User: The target is a DNA methylase from Pseudomonas: MPPKHRPLPAWHKQRARELRTTATDAEVRLWYCLRSGRLGGLKFRRQHPLPPYILDFYCEAAKLAVELDGSQHGGEDDAARTLDLEREGIMVLRFWNDQALKETEAVLQEIYRVASERIALLTL

The starting nanobody, numbered sequentially along its chain, is: EVQLQASGGGLVQAGGSLRLSCAASRSLDDFLILGWYRQAPGKQRELVASIFSDGSTIYPDSVKGRFAISRDNAENTVYLQMNSLKPEDTAVYYCNTLTKDLREFWGQGTQVTVSS

Modelled complex:
Amino acid sequence: MPPKHRPLPAWHKQRARELRTTATDAEVRLWYCLRSGRLGGLKFRRQHPLPPYILDFYCEAAKLAVELDGSQHGGEDDAARTLDLEREGIMVLRFWNDQALKETEAVLQEIYRVASERIALLTL
Amino acid sequence: EVQLQASGGGLVQAGGSLRLSCAASRSLDDFLILGWYRQAPGKQRELVASIFSDGSTIYPDSVKGRFAISRDNAENTVYLQMNSLKPEDTAVYYCNTLTKDLREFWGQGTQVTVSS
């Protein structure tokens, strides 16, 4: 009976811990920049439930989800999630955790640009 | 531990201009975001301008093209130039900062009154 798991080497445990810490720091940094209408008056919610999903950040006025991703987990799951959300009329804008930490201003400007464009379109 | 002193408010006729100042007790390089907010009676406080550490700016549509935020790092001061003022710009104006370590500070308000 073949084993279904392989134990992770110790460096994998350290790397996984580092990735979780980076994700936590990135989410906190972006939230503090988005909360209380700080980004151009846009109202974002954190950890917004939309079953079966929980959206990292959601702006109802723009029907915009903003999501932070680790470098190791993009691809097909992201595409299916995006398609499901688009069927609900929700646009998904994704950034890597490192972008949110190291290029915070550029991330915020892109969020504002996309959200503003969406709001203008949705209110026509 | 960050003190913000806003000034420059006053009474002005519609179409006029004012410049608000916000002097910080620390180097502006310590901040990620500096901003001006306003609150009119009976309304919620709202952002009117932000300037980021890289110099980029954001304005809501209500003031875009009329207001300009800027900074003077040598004097640790952030400015809000307000042009083409309208009666609906009447409010108490506050400066606000978010530090690079994610701490938020508010200044005292300065009253701006625009008469028709």

All structures and binding changes here are computed predictions, not laboratory measurements.

Does the nanobody mutation L102→F improve binding, or is it a liability?

Advisor: It's a predicted liability, so the starting design remains the incumbent. In CDR3, L102 rests against the target's helical V28, R29 and Y32. Phenylalanine keeps R29 but trades the others for C33, which the binder's I33 stops touching. The ring may be too bulky here.

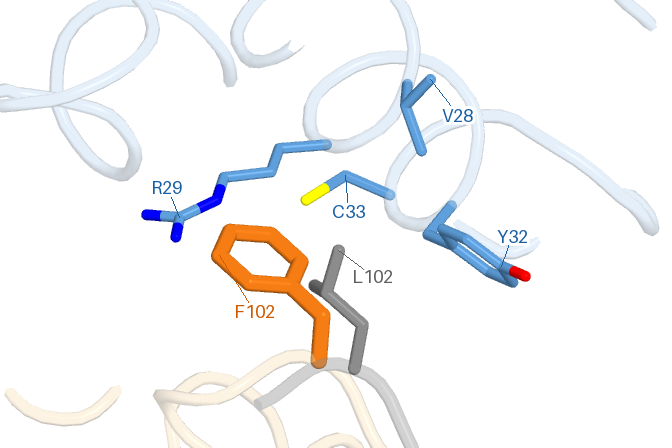
L102→F beside target V28, R29, Y32 and C33, with the old side chain gray, the new one orange and target residues blue. The close-ups each come from a single predicted structure, whose polar contacts are dashed; some don't hold up in repeat predictions, and the text doesn't count them.

User: Is complex formation favoured or disfavoured by L32→D with N96→G?

Advisor: Strongly disfavoured, in the prediction. L32 in CDR1 only grazes the target, while N96 in CDR3 hydrogen-bonds to target R38. Glycine cannot make that side-chain bond, but no reliable pose emerges, and neither mutation can be blamed alone.

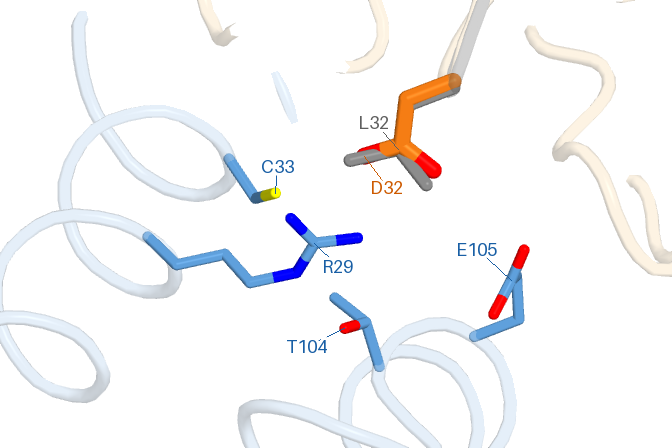
L32→D overlaid on the earlier pose, with target R29, C33, T104 and E105.

User: Is I33→D with L98→E likely to strengthen binding?

Advisor: No, it's predicted to weaken it greatly. I33 in CDR1 and L98 in CDR3 both lie against target C33 and R38, and L98 also meets Y32. With two carboxylates there, the binder has no dependable placement, perhaps because this patch needs nonpolar cover.

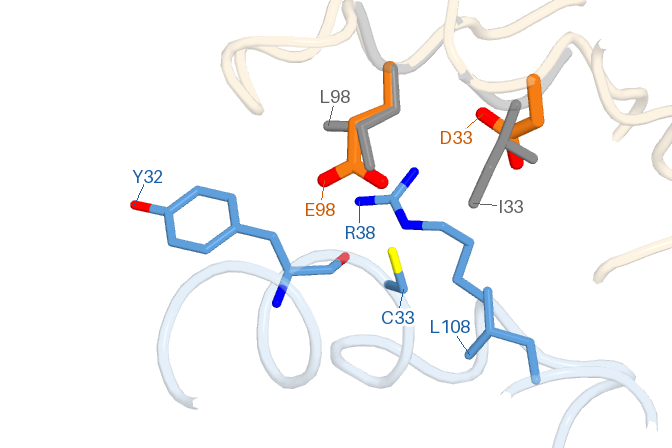
I33→D and L98→E overlaid on the earlier pose, with target Y32, C33, R38 and L108.

User: Compared with the incumbent, does the D54→G design have improved binding?

Advisor: Yes, predicted binding improves, making this the incumbent. D54 in CDR2 presses a negative charge against target E105. Glycine presumably relieves that repulsion, and its backbone hydrogen-bonds to E105. The binder's S56 also gains bonds to E105, although S53 loses its own.

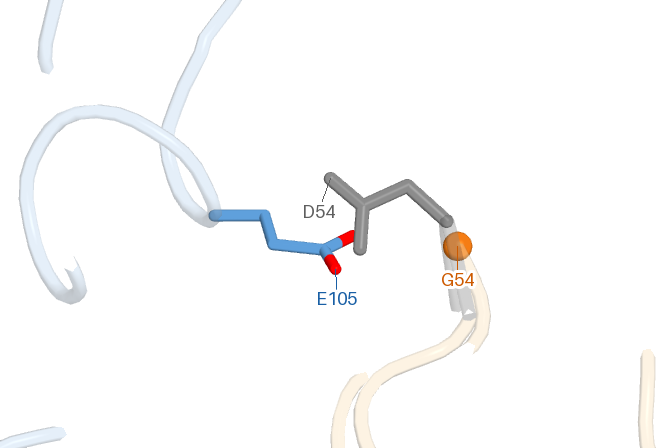
D54→G beside target E105.

User: Does L102→K help binding, or is it a liability?

Advisor: It's a severe liability in the prediction. Leucine's fit against target V28, R29 and Y32 gives way to an uncertain pose. Repulsion between lysine and R29 is a plausible cause.

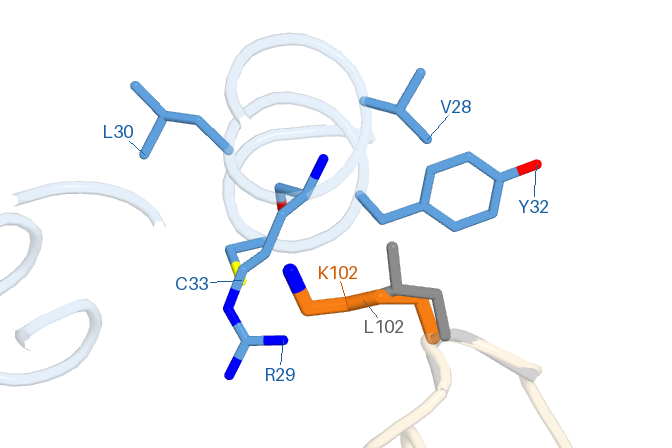
L102→K overlaid on the earlier pose, with target V28, R29, L30, Y32 and C33.

User: Does L32→I favour or disfavour complex formation?

Advisor: Neither; predicted formation is essentially unaffected, so L32 stays. Leucine skims target R29, C33 and T104, whereas isoleucine settles against C33 without evident benefit.

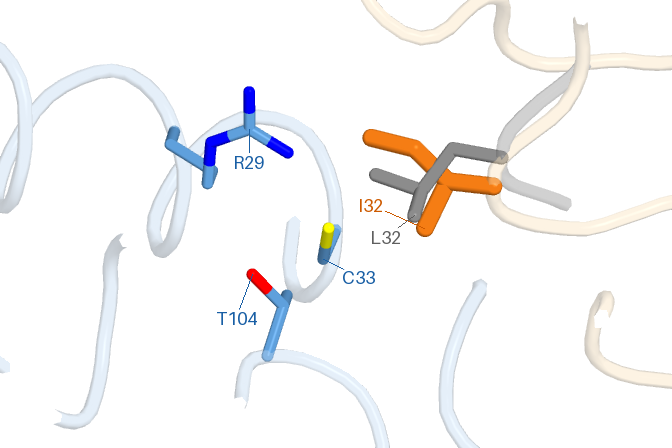
L32→I beside target R29, C33 and T104.

User: Is F52→L likely to strengthen binding?

Advisor: Yes, that is the prediction, and this design becomes the incumbent. Either side chain at this CDR2 position leans on target E105 and L108, and the binder's S56 now nestles against target Q109. The smaller leucine may let the loop sit more snugly on this helix.

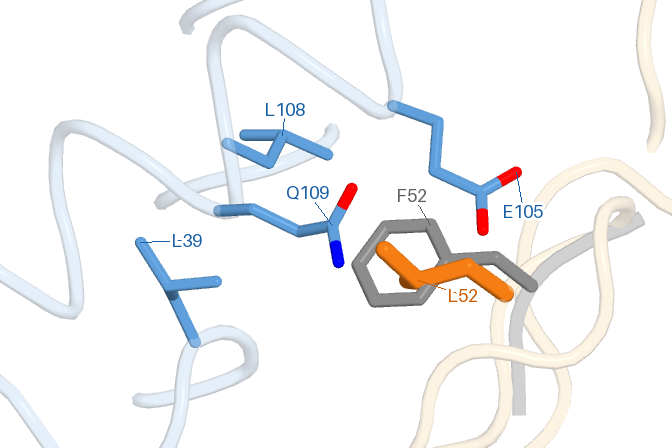
F52→L beside target L39, E105, L108 and Q109.

User: Against the incumbent, does K100→F improve binding?

Advisor: No, predicted binding is on a par, and K100 stays. This CDR3 lysine only brushes target R29. Phenylalanine bonds to R29 through its backbone, and the binder's L32 meets target T104, but these additions bring no clear gain.

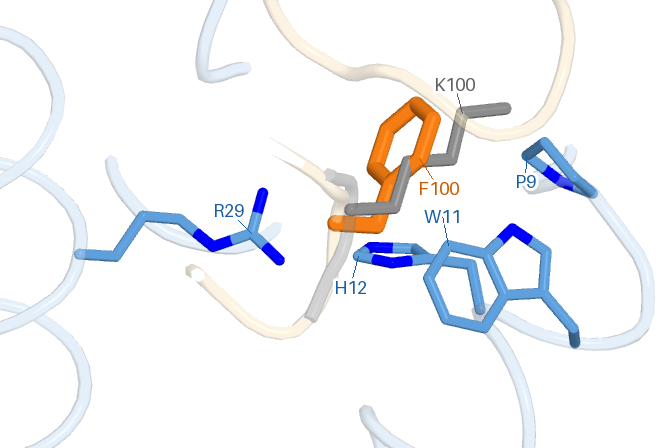
K100→F, with the earlier binder overlaid on the new pose, beside target P9, W11, H12 and R29.

User: Does Y59→D with N96→Q improve binding, or is it a liability?

Advisor: It's a major predicted liability. Y59 in CDR2 has a backbone hydrogen bond to target Y112, and N96 bonds to target R38. Neither replacement holds a lasting contact. The pose shifts, and the binder's L47 and S50 also lose R38. New packing elsewhere apparently fails to compensate, and either mutation could be responsible.

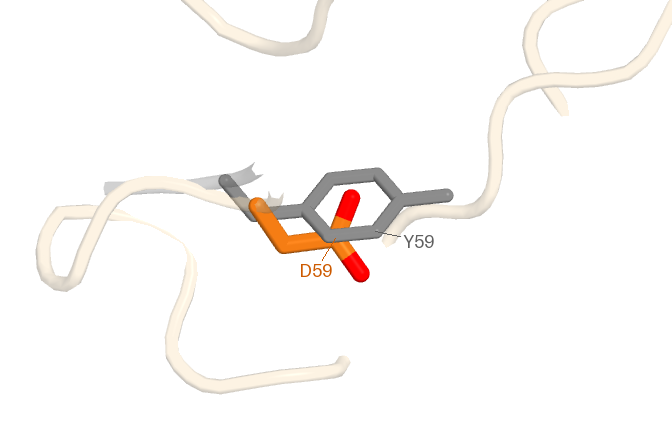
Y59→D, with the earlier binder overlaid on the new pose and no target residue near enough to draw.

User: Is complex formation favoured or disfavoured by S56→T with I58→L?

Advisor: Favoured, in the prediction, so both CDR2 mutations join the incumbent. Threonine keeps serine's side-chain bonds to target E105 and Q109, though not its backbone bond to E105. Leucine, like isoleucine, covers target L39 and Y112, and the binder's framework Y37 now reaches target S36. A subtly better fit may explain the gain, but neither mutation can be credited alone.

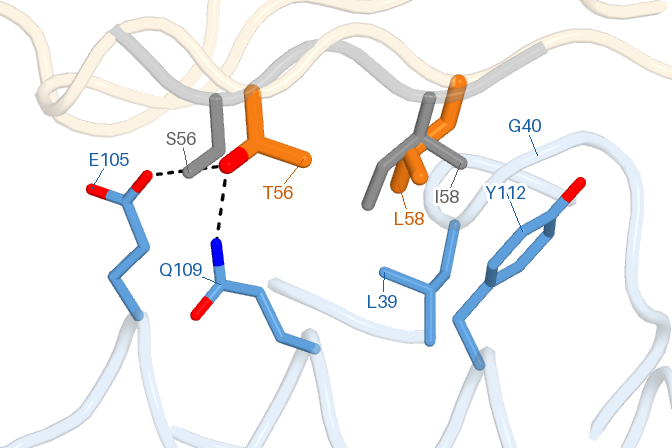
S56→T and I58→L beside target L39, G40, E105, Q109 and Y112.

User: Is Y59→F likely to strengthen binding?

Advisor: No, it's predicted to be neutral, so Y59 stays. Both residues bond to target Y112 through the backbone, which suggests the tyrosine hydroxyl is dispensable.

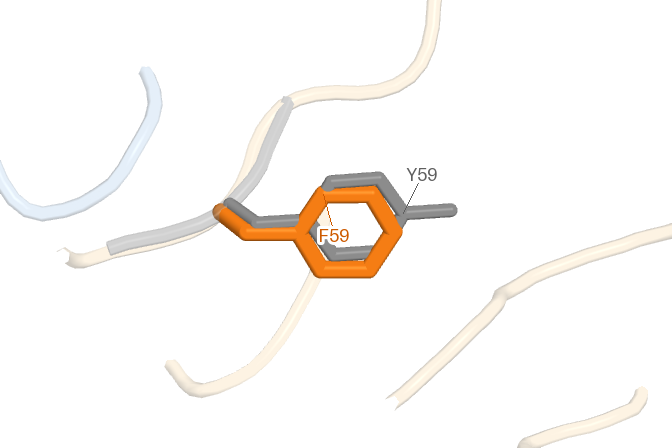
Y59→F, with no target residue near enough to draw.

User: Does the G55→R design bind better than the incumbent?

Advisor: No, computed binding is comparable, and G55 stays. Glycine and arginine alike scarcely reach target E105 from this CDR2 position, so the added positive charge finds no salt bridge.

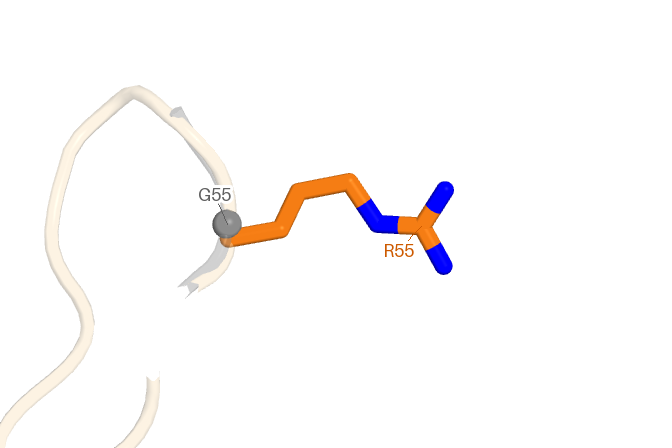
G55→R, with no target residue close enough to show.

User: Is S53→K with L102→E an improvement or a liability?

Advisor: Neither; the pair is neutral in the prediction and isn't kept. In CDR2, lysine gives up the hydrogen bond to target E105 that S53 makes in the incumbent, and some packing is lost elsewhere. E102 preserves leucine's contacts with target V28, R29 and Y32 and adds a salt bridge to R29. Gains and losses may cancel, or each may matter little.

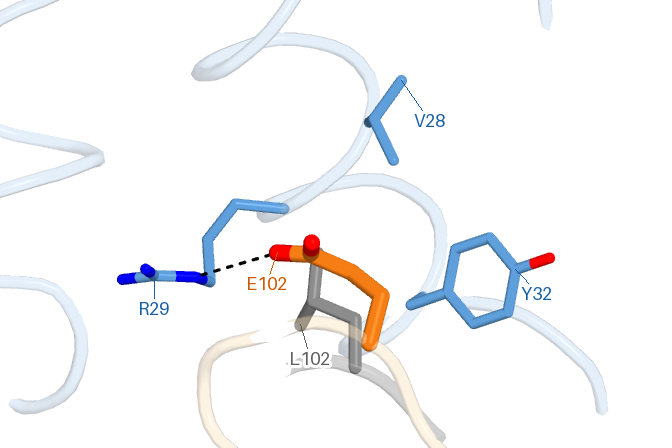
L102→E beside target V28, R29 and Y32.

User: Does L102→V favour or disfavour complex formation?

Advisor: Neither; modelled formation is about the same, so L102 stays. The shorter valine holds target R29 and Y32 but misses V28. Elsewhere, the binder's Y59 loses its bond to target Y112 and some packing rearranges, without apparent cost.

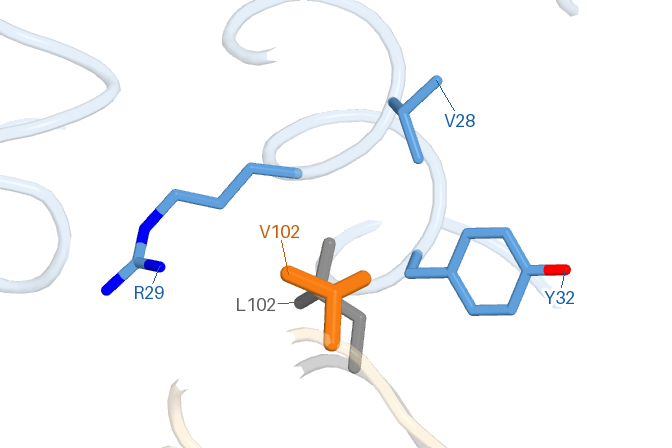
L102→V beside target V28, R29 and Y32.

User: Is S50→K likely to strengthen binding?

Advisor: No, it's expected to weaken it drastically. The small S50 in CDR2 hydrogen-bonds to the backbone of target R38. With lysine, no trustworthy pose emerges. A long, positive side chain probably lacks room there and may also be repelled by the arginine.

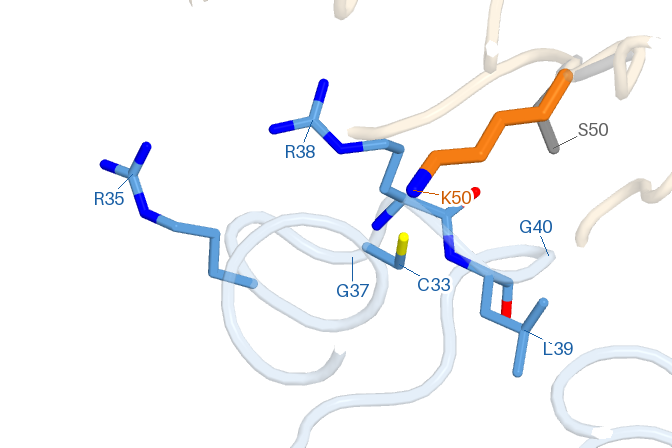
S50→K overlaid on the earlier pose, with target C33, R35, G37, R38, L39 and G40.

User: Compared with the incumbent, does S53→I improve binding?

Advisor: No, predicted binding is on a par, and S53 stays. Isoleucine forfeits serine's hydrogen bond to target E105, and the binder's L32 comes off target C33. Neither contact seems essential.

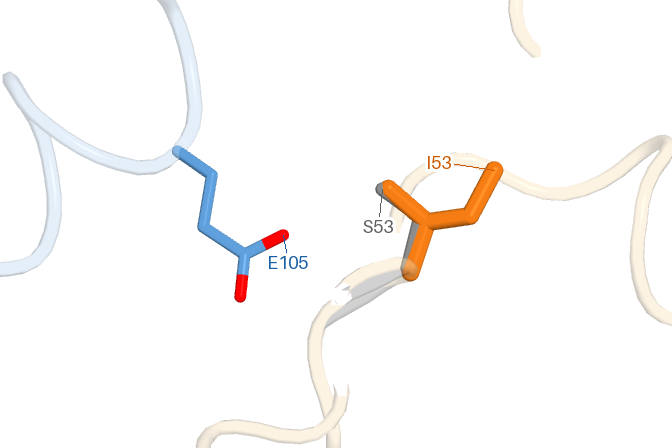
S53→I beside target E105.

User: Does L98→D help binding, or is it a liability?

Advisor: It's a serious predicted liability. Aspartate forms salt bridges with target R35 and R38, but gives up leucine's packing against Y32, C33 and R38. The binder's I33, Y37 and K100 also lose contacts. Nonpolar cover appears to be worth more here than complementary charge.

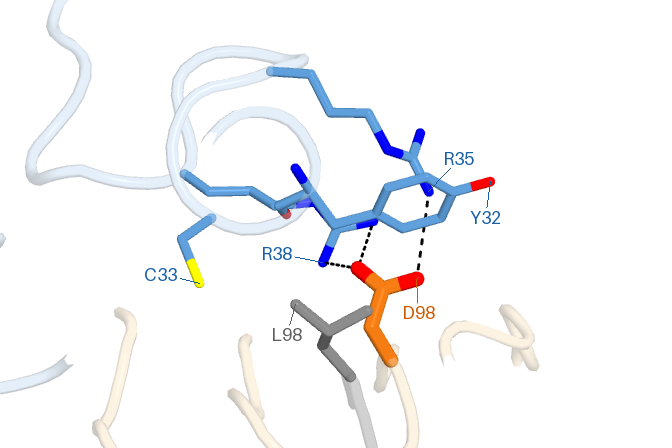
L98→D beside target Y32, C33, R35 and R38.

User: Is complex formation favoured or disfavoured by L58→W with N96→D?

Advisor: Neither; predicted formation hardly changes, and the incumbent stands. Tryptophan extends beyond target L39 and Y112 to L108 and Q109, while D96 turns the hydrogen bond with target R38 into a salt bridge. The binder's L32, L52 and T56 lose packing, which may offset those additions.

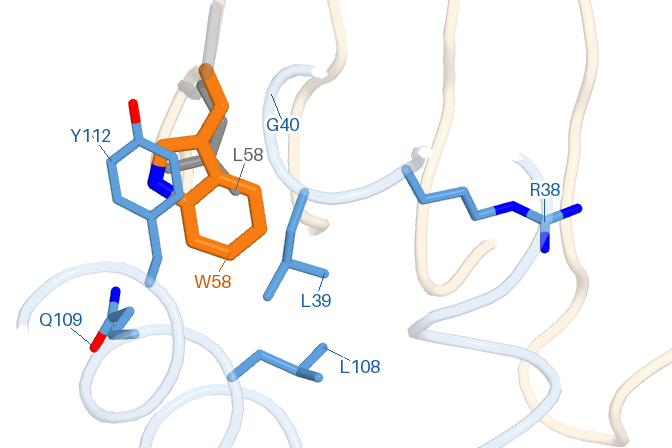
L58→W beside target R38, L39, G40, L108, Q109 and Y112.

User: Which design is best overall?

Advisor: The one carrying F52→L, D54→G, S56→T and I58→L, all in CDR2. Its predicted binding is far better than the starting design's, and its interface is modelled with confidence.

Its sequence is: EVQLQASGGGLVQAGGSLRLSCAASRSLDDFLILGWYRQAPGKQRELVASILSGGTTLYPDSVKGRFAISRDNAENTVYLQMNSLKPEDTAVYYCNTLTKDLREFWGQGTQVTVSS

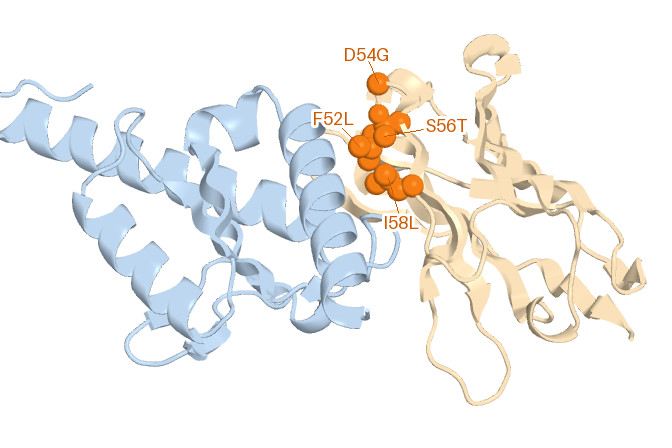
The whole final complex, with the target pale blue, the binder pale orange and the side chains that differ from the start as orange spheres.

User: What does this target want from a binder?

Advisor: The predictions favour nonpolar cover on two patches. The binder's I33 and L98 lie over the region of target Y32, C33 and R38, while its L52 and L58 span target L39, E105, L108 and Y112. Beside target E105 and Q109, they favour glycine over aspartate at binder position 54, and a hydrogen-bonding threonine at 56 in combination with L58.

Target R38 looks central. The binder's small S50 bonds to its backbone, L47 rests against it, N96 hydrogen-bonds to it, and E104 pairs with both it and target R35. At binder position 102, facing target R29, leucine or valine suits, and glutamate is tolerated alongside S53→K. Binder positions 53, 55 and 100 accept the substitutions tried without gain.

The predictions argue against lysine at binder positions 50 or 102, phenylalanine at 102, and aspartate at 98, even though that aspartate makes salt bridges. Both designs that put glycine or glutamine at 96 fare badly, although each carries a second mutation, so keeping a partner for target R38 there is the cautious choice.